# An antibody Fv against a bacterial Fis family transcriptional regulator

The target, a Fis family transcriptional regulator or one domain of it, had this sequence: MRKTDKKRENALRTVLTDVCEIAQREYRGFEWLTHLVNYENFPRSLKIICIFNTNADLEQADTSALSELIRENLASIEVKIKDINQHVRFDTEEMCEYENNGKWNERLQ

The starting antibody Fv had these variable domains: VH: EVQLVQSGAEVKKPGASVKVSCKASGYDVMDPSMHWVRQAPGQGLEWIGGIYPLVDRAIYRRKFQGRVTMTADTSTSTVYMELSSLRSEDTAVYYCARRLRNYFDYWGQGTLVTVSS VL: DVQVTQSPSSLSASVGDRVTITCRSSQSLQDVVGLNRLSWYLHKPGKAPQLLIYELSKRASGVPDRFSGSGSGTDFTLTISSLQPEDFATYYCMQRDDTTFTFGQGTKVEIK

Folding the sequences together gives this model.
């Protein structure tokens, strides 16, 4: 990882930690999030995966509001996304358990 | 298969700190969160807190706030719990446990921490 | 904070007996996700705790069918339909509330 990519990764982790804390407080069943990125195609390759506990929790969540929260926080570190819906995905621990026996390393490939 | 292997027993004096490790295998320690639970002699199980390694976020039971720090080293698949300002009532067996949704499905073997006055 | 009270604190029973342990929560678990935030654990001296029942009534892998969980509202039970010698242990319920976890005080089951 290049030094500039490491600095960008650290900035992403800092801001996404803030998002995770807010989402855990304000969205019933929100558990955690992660990001996937190829720094040779940044920011176009950036994906944010938001993970809820159950499918029912996700169905009741205002995912448009959560996606906007992510866009605003990315903008605060100069990562400007035109169409946030192409960069945010939603998943559940319930479905990972059912389809992948709870193994996120397999599911997130 | 999932295994959680903890560091060995510790003997500490009051006022010291202890750092217990929990090495995970059979899954990526970055997913999901890892939690710590203790049992003092003659007492029940007590949840201390947990860490979400991918966002480097920890949540602590209120009574431990300010004395506990949880960290993760993803390169070694290891999580740590550090408890400072130790008191005799902190003598306990400390367990790491993997959270899956609303329950703990795999547990470490436990680490005895003894705080002698 | 959610408080979880477990009873009895101990009991003695014979092999083959039906054993019932109760767990009471200070807050109702009946919300949108239902009763999936209540689990039961077995703990033997010198060993790690072991998950028995998750999501109120689902048995963990490898748990014999003599173990069952039930309940509603604030009252929950673990039932062992025919106690076996290996069932000597302390049993804990656990409730999750938001991001925090609370164990009951435990029930020690002794085999006569």
């Amino acid at each position: 990882m290049r030094k500039t990519d490491k600095k960008r990764e650290n900035a992403l982790r800092t801001v996404l930690t803030d998002v995770c804390e807010i989402a855990q407080r304000e969205y019933r069943g929100f558990e955690w999030l992660t990001h996937l990125v190829n720094y040779e195609n940044f920011p176009r390759s950036l994906k944010i995966i938001c993970i809820f506990n159950t499918n029912a929790d996700l169905e009741q969540a205002d995912t448009s509001a959560l996606s906007e929260l992510i866009r605003e926080n990315l903008a605060s570190i100069e990562v400007k996304i035109k169409d946030i819906n192409q960069h945010v995905r939603f998943d559940t621990e319930e479905m990972c358990e059912y389809e992948n026996n709870g193994k996120w390393n397999e599911r997130l490939q | 298969e999932v295994q959680l292997v903890q560091s060995g027993a510790e003997v500490k004096k009051p006022g010291a700190s202890v750092k217990v490790s929990c090495k995970a295998s059979g899954y990526d320690v970055m997913d999901p969160s890892m939690h710590w639970v203790r049992q003092a002699p003659g007492q029940g199980l007590e949840w201390i807190g947990g860490i979400y390694p991918l966002v480097d976020r920890a949540i602590y039971r209120r009574k431990f706030q300010g004395r506990v720090t949880m960290t993760a080293d993803t390169s070694t698949s290891t999580v740590y719990m550090e408890l400072s300002s130790l008191r005799s009532e902190d003598t306990a067996v400390y367990y790491c446990a993997r959270r899956l949704r609303n329950y703990f499905d795999y547990w470490g073997q436990g680490t005895l921490v003894t705080v002698s006055s | 904070d959610v408080q979880v009270t477990q009873s009895p604190s101990s009991l003695s029973a014979s092999v083959g007996d039906r054993v019932t342990i109760t767990c009471r929560s200070s807050q109702s678990l009946q919300d949108v996700v239902g009763l999936n935030r209540l689990s039961w654990y077995l703990h033997k001296p010198g060993k790690a705790p072991q998950l028995l029942i998750y999501e109120l009534s689902k048995r963990a892998s490898g748990v014999p069918d003599r173990f069952s969980g039930s309940g509603s509202g604030t009252d929950f039970t673990l039932t062992i339909s025919s106690l076996q010698p290996e069932d000597f242990a302390t049993y804990y319920c656990m409730q999750r509330d938001d991001t925090t976890f609370t164990f009951g005080q435990g029930t020690k089951v002794e085999i006569k």

Antibody residues carry the prefix H: for the heavy chain or L: for the light chain, and target residues carry none. Numbering runs sequentially along each chain and follows no antibody scheme. All structures and binding outcomes here were computed, and none came from an assay.

The site included a strand running from E31 to T34, helices bearing T17, Q24, E93, E97 and W104, and loops bearing R28 and N53. In the starting model, the second heavy-chain loop lay against W32 and its neighbors, the third faced E31, E93 and E97, and the light chain approached R28 and D57. Each candidate was made from, and compared with, the parent sequence, meaning the best design up to that point.

## The heavy-chain loops facing E97 and W104

The first candidate combined D to I at position H:31 with L to Y at position H:100. The aspartate had rested against W104, while the leucine had only grazed E97. Predicted affinity decreased sharply, and the model could not place the antibody reliably. Losing a charge or adding bulk may have been responsible, but the two mutations could not be judged separately.

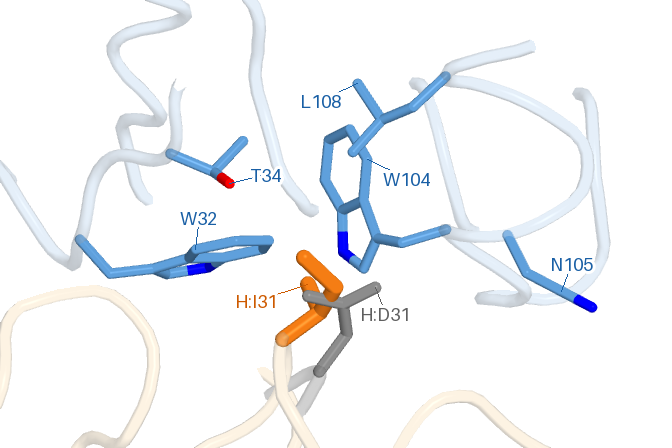
D to I at position H:31 is laid onto the parent's pose near W32, W104 and N105, with the old side chain gray, the new one orange and target residues blue. Throughout, dashed lines are the polar contacts of just the one model drawn; only those that persist from model to model count as bonds in the text.

The next candidate carried P to R at position H:32, R to L at position H:101 and R to Y at position L:37. The proline had brushed W32 and E93, and L:R37 had sat near the like-charged R28. H:R101 had touched N53, E93 and E94, with a hydrogen bond from its backbone to E93 and a salt bridge to E97. Together the mutations were predicted to boost binding, and this became the parent sequence.

In a shifted pose, H:R32 took over the bridge to E97, H:L101 lay against E93 and E94, and L:Y37 skimmed T54. H:D31 moved from W104 to G102 and K103, while H:L54 reached W104. A better-placed positive charge may have helped, although this candidate alone could not assign the credit.

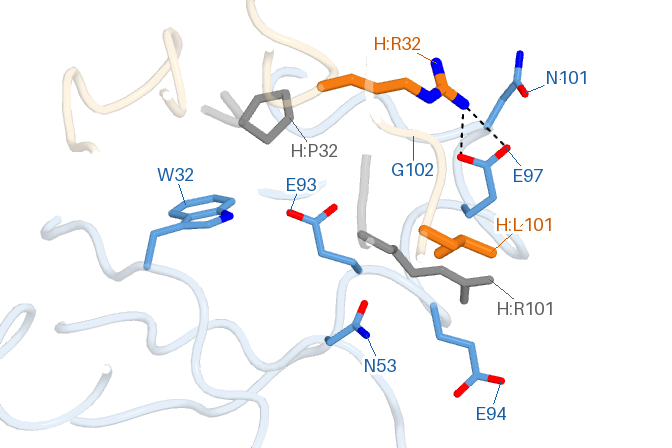
R to L at position H:101 and P to R at position H:32 are shown with N53, E93, E94 and E97.

Three mutations followed: D to A at position H:31, I to D at position H:59 and D to S at position L:97. In the parent sequence, H:D31 had touched G102 and K103, H:I59 had leaned on Q24, and L:D97 had formed a salt bridge with R28. By the model, this candidate was far less likely to bind, and no dependable pose emerged. The cost could have come from lost packing, the lost charge pair or both.

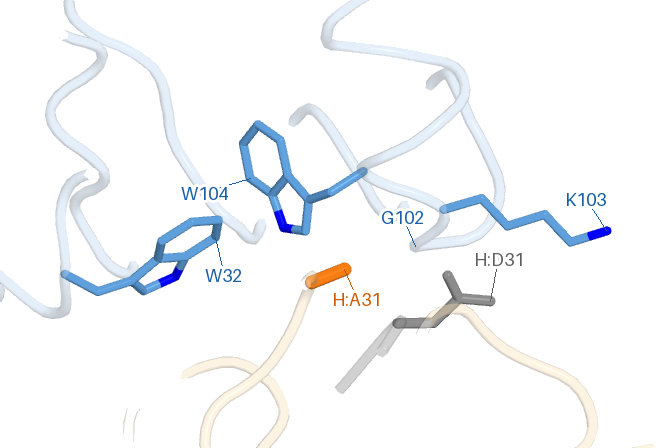
D to A at position H:31 is shown with G102, K103 and W104.

A single mutation, L to R at position H:101, put the starting residue back where leucine had contacted E93 and E94. The modelled interaction got much weaker, leaving no trustworthy structure to inspect. Arginine might seem suited to such an acidic patch, but nearby opposite charge was evidently not enough in this sequence context.

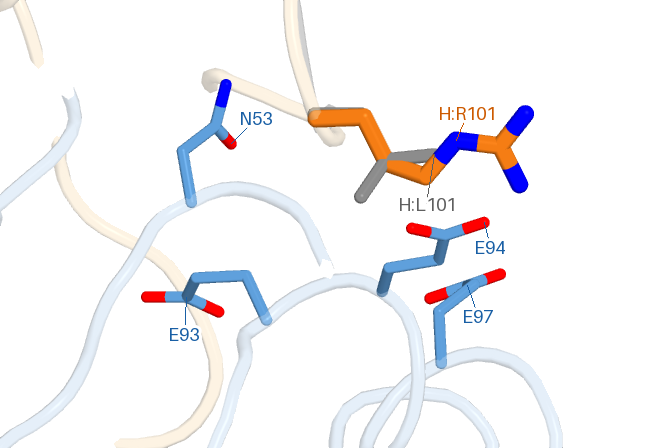
L to R at position H:101 appears beside N53, E93, E94 and E97.

Another single mutation, R to S at position H:32, replaced the side chain that had paired with E97. It was computed to be strongly unfavorable. Serine made no lasting contact with the target, H:D31 lost G102, and H:R99 lost a hydrogen bond to N53. This suggested that the arginine's reach and charge mattered, both for its own salt bridge and perhaps for keeping its neighbors seated.

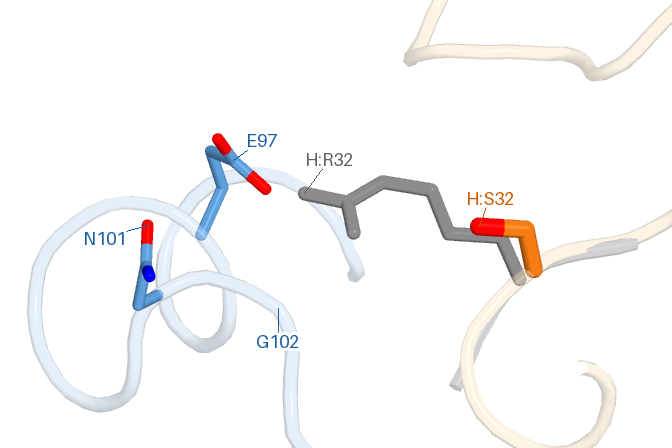
R to S at position H:32 is drawn with E97, N101 and G102.

D to T at position H:31 changed only the residue lying against G102 and K103. Predicted affinity decreased by a large margin. Threonine kept both contacts, although H:R57, in another loop, came away from T17 and C20. The local contacts did not explain so large an effect.

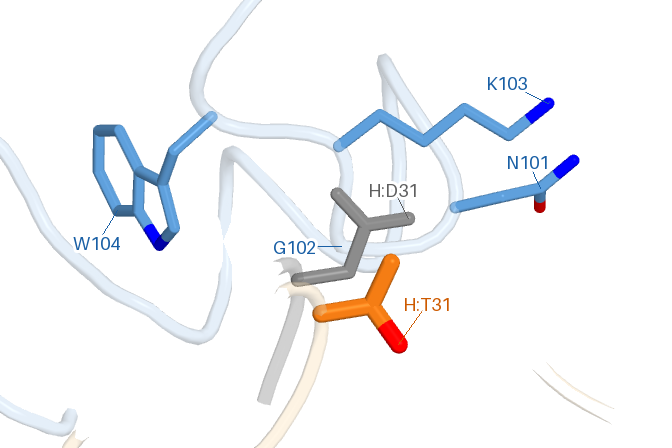
D to T at position H:31 is shown against N101, G102, K103 and W104.

## The region around R28 and the strand at E31

The next candidate paired M to T at position H:30 with Y to R at position L:37. Both old residues had been marginal to the interface, the methionine grazing N105 and the tyrosine grazing T54. The modelled interaction got stronger, and both mutations passed into the parent sequence.

H:T30 lightly touched W104 and N105. The restored L:R37 again sat near R28, but it now formed a salt bridge with D57, and L:V33 gained contact with A56. Contacts from H:R99 to N53 and from L:V32 to Q60 were lost. Attraction to D57 may have offset repulsion from R28 in this pose, though the threonine could also have contributed.

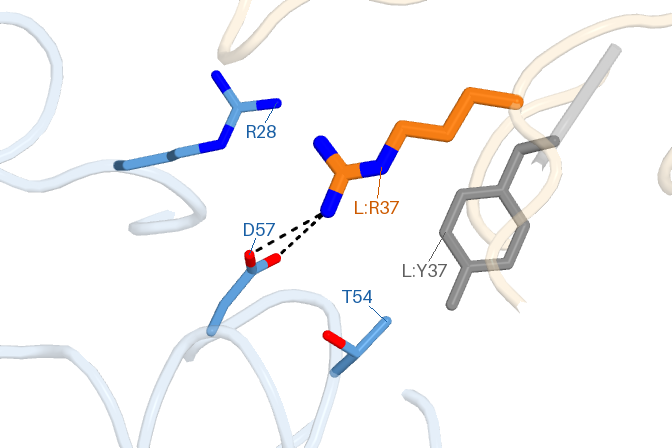
Y to R at position L:37 is shown with R28, T54 and D57.

Y to D at position H:52 came with T to Q at position L:99. The tyrosine had lain across E31 and W32, hydrogen bonding to both the side chain and backbone of E31, and the threonine had touched Q24. The pair was predicted to diminish binding greatly, and the pose became uncertain. A plausible cause was the exchange of an aromatic ring for a negative charge beside E31, but the light-chain mutation was not tested alone.

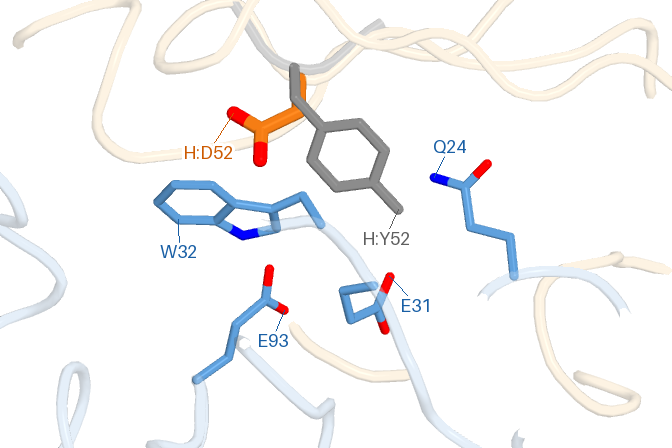
Y to D at position H:52 is laid onto the parent's pose near Q24, E31, W32 and E93.

Another candidate brought together I to Q at position H:59, R to Y at position H:99 and N to T at position H:102. The isoleucine had contacted Q24, the arginine had bridged to E31 and E93, and the asparagine had hydrogen bonded to N53. The combination was computed to be highly unfavorable. H:Q59 only brushed Q24, H:Y99 only brushed N53, and H:T102 found no stable partner. Meanwhile, the salt bridge to R28 passed from L:D97 to L:D98. Removing the positive charge between two glutamates was a likely contributor to the decline.

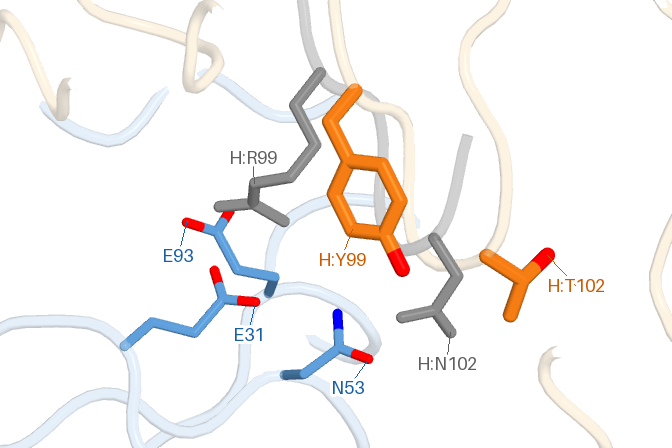
R to Y at position H:99 and N to T at position H:102 appear with E31, N53 and E93.

R to K at position H:57 was tried alongside R to Y at position L:37. H:R57 had rested on T17 and C20 and hydrogen bonded to T17 and the backbone of L33, while L:R37 had paired with D57 close to R28. This candidate was less likely to bind, by the model. Lysine turned to a salt bridge with E21, tyrosine hydrogen bonded to D57, and packing was lost elsewhere at T34, A56 and R28. Lysine kept the charge but lacked arginine's flat, multi-donor head group, which may have been part of the cost.

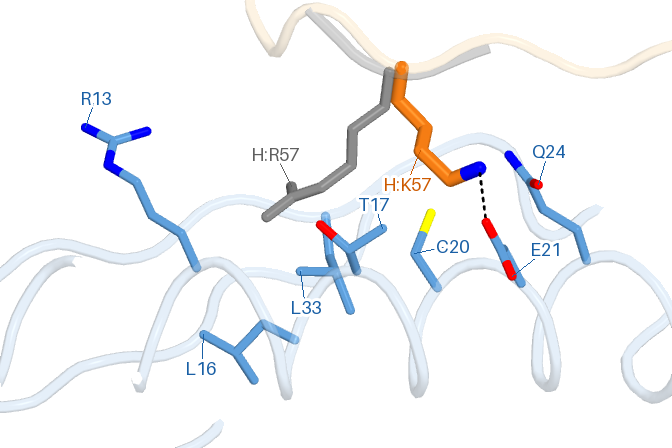
R to K at position H:57 is drawn with T17, C20, E21 and L33.

The next mutations all fell in the second heavy-chain loop: Y to K at position H:52, L to W at position H:54 and V to M at position H:55. All three old residues had touched W32. The tyrosine had also bonded to E31, the leucine had reached W104, and the valine had met T34. Predicted affinity decreased steeply, and the model settled on no reliable arrangement. Lysine could in principle have paired with E31, but removing the ring and enlarging its neighbors probably spoiled the fit around W32.

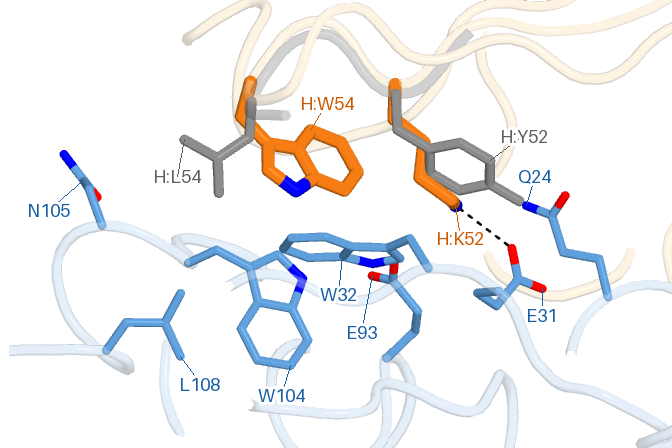
Y to K at position H:52 and L to W at position H:54 are shown with E31, W32 and W104.

## The stretch from R25 to R28, N53 and the surrounding contacts

D to Y at position L:98 replaced an aspartate that had touched R28 and hydrogen bonded to the backbone of G29. The mutation was computed to be favorable and joined the parent sequence. Tyrosine lay along R25, E26, Y27 and R28, and L:V32 regained Q60. The broad surface covered by the ring apparently outweighed the lost hydrogen bond.

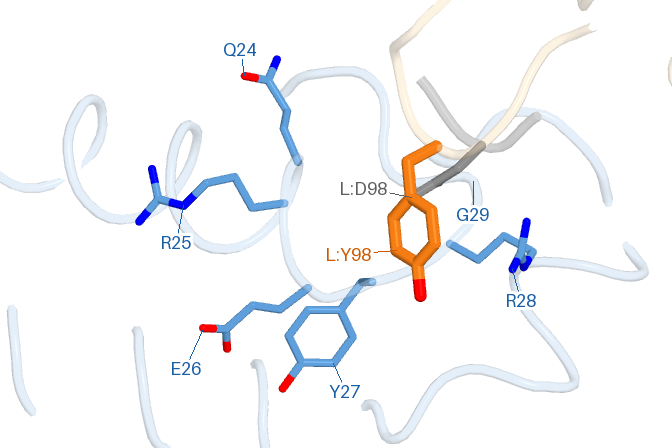
D to Y at position L:98 is shown with R25, E26, Y27, R28 and G29.

N to S at position H:102 shortened the side chain that had hydrogen bonded to N53. Predicted affinity was essentially unchanged, and the parent sequence was kept. Serine made only glancing contact with N53, while L:V33 gained D57 and L:V32 lost Q60. The hydrogen bond therefore seemed dispensable, which hinted that the earlier candidate containing H:T102 had suffered more from its other mutations.

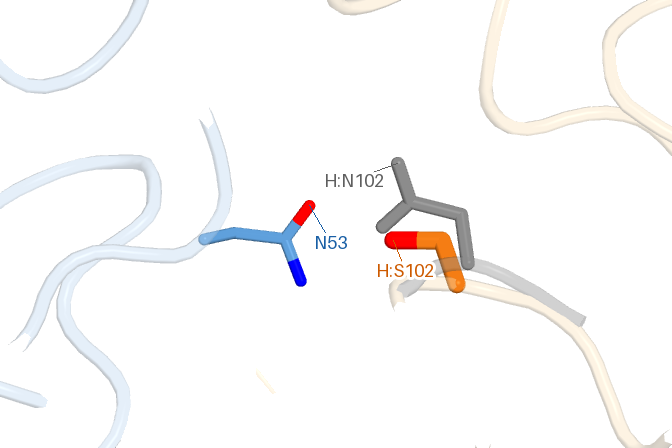
N to S at position H:102 appears beside N53.

The following candidate combined D to T at position H:31, R to N at position H:57 and R to Q at position L:37. By now H:D31 had a hydrogen bond to the backbone of W104, in addition to touching G102 and K103. H:R57 had engaged T17, C20 and L33, and both arginines had sat near like charges, H:R57 by R13 and L:R37 by R28. The modelled interaction got weaker.

H:T31 kept the packing without the backbone bond, H:N57 hydrogen bonded to Q24, and H:L101 lost E93. On the light chain, L:Q37 hydrogen bonded to R28 and L:V32 lost Q60. Any relief from repulsion apparently did not repay the contacts given up.

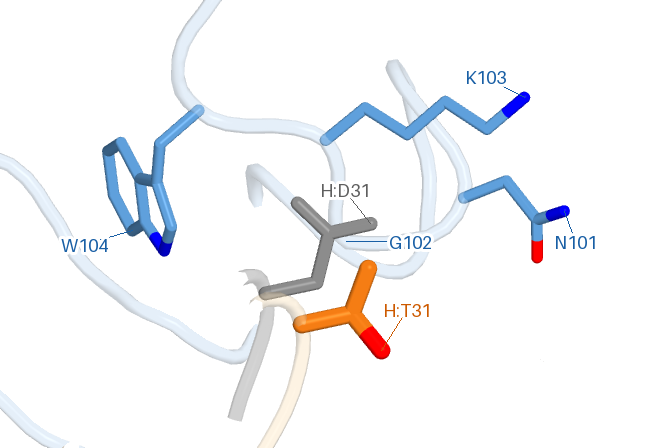
D to T at position H:31 is drawn with N101, G102, K103 and W104.

L to R at position H:101 was then paired with Y to F at position L:98. The leucine had contacted E93 and E94, and the tyrosine had covered R25 through R28. By the model, this candidate was about as likely to bind as the parent sequence, which stayed in place.

Phenylalanine covered the same stretch, suggesting that the ring mattered more than its hydroxyl. H:R101 hydrogen bonded through its backbone to N53, and L:V32 lost Q60. The contacts did not explain why an arginine so costly earlier was tolerated here, so its effect seemed to depend on the surrounding sequence.

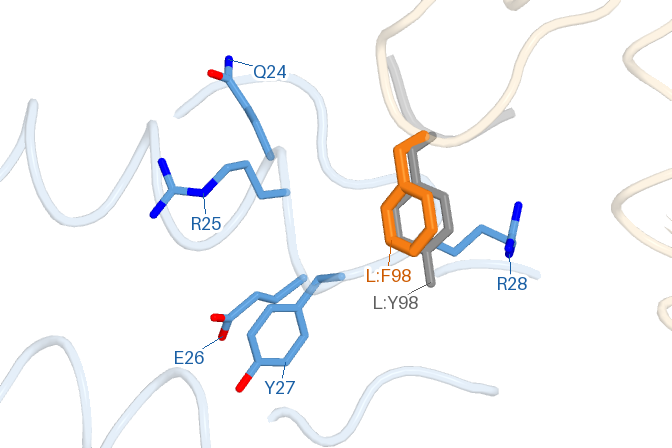
Y to F at position L:98 is shown with R25, E26, Y27 and R28.

## The whole interface

The best design overall was the candidate that introduced L:Y98: VH: EVQLVQSGAEVKKPGASVKVSCKASGYDVTDRSMHWVRQAPGQGLEWIGGIYPLVDRAIYRRKFQGRVTMTADTSTSTVYMELSSLRSEDTAVYYCARRLLNYFDYWGQGTLVTVSS VL: DVQVTQSPSSLSASVGDRVTITCRSSQSLQDVVGLNRLSWYLHKPGKAPQLLIYELSKRASGVPDRFSGSGSGTDFTLTISSLQPEDFATYYCMQRDYTTFTFGQGTKVEIK

It differed from the start by M to T at position H:30, P to R at position H:32, R to L at position H:101 and D to Y at position L:98. Its predicted affinity was far higher than that of the start, and its interface was modelled with confidence.

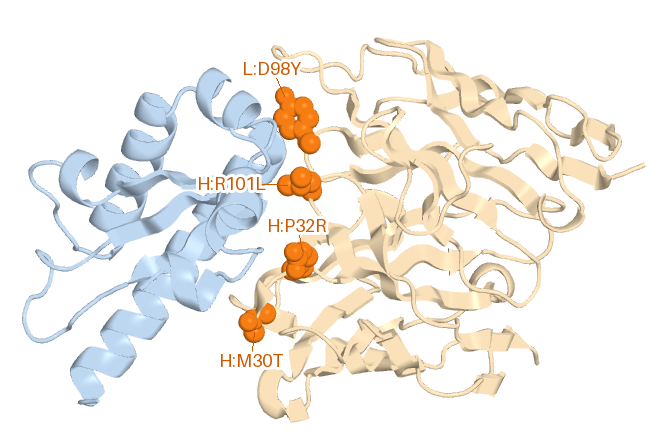
The whole final complex is shown with the target pale blue, the antibody pale orange and the side chains that differ from the start as orange spheres.

The predictions favored long, positive side chains at the target's glutamates: H:R32 at E97, H:R99 between E31 and E93, and L:R96 at E31. Of these, only H:R32 was tested alone, and L:R96 was never varied. They also favored aspartate at H:31, against G102 to W104, and an aromatic ring at L:98, along R25 to R28 and beside the salt bridge from L:D97. Around the strand, the best model kept H:Y52 on E31 and W32, the compact hydrophobic H:L54 and H:V55 on W32, H:R57 at T17 and L33, and H:I59 on Q24, although the evidence for these came from combined mutations.

The changes to avoid, by the model, were shortening H:R32 or replacing H:D31. Less certainly, they included removing the charge at H:99, exchanging H:R57, or putting charged and bulkier residues around W32. There was more latitude at H:102, where serine served about as well as asparagine. Leucine was the safer choice at H:101, but the preferred residue there and at L:37 appeared to depend on the rest of the design.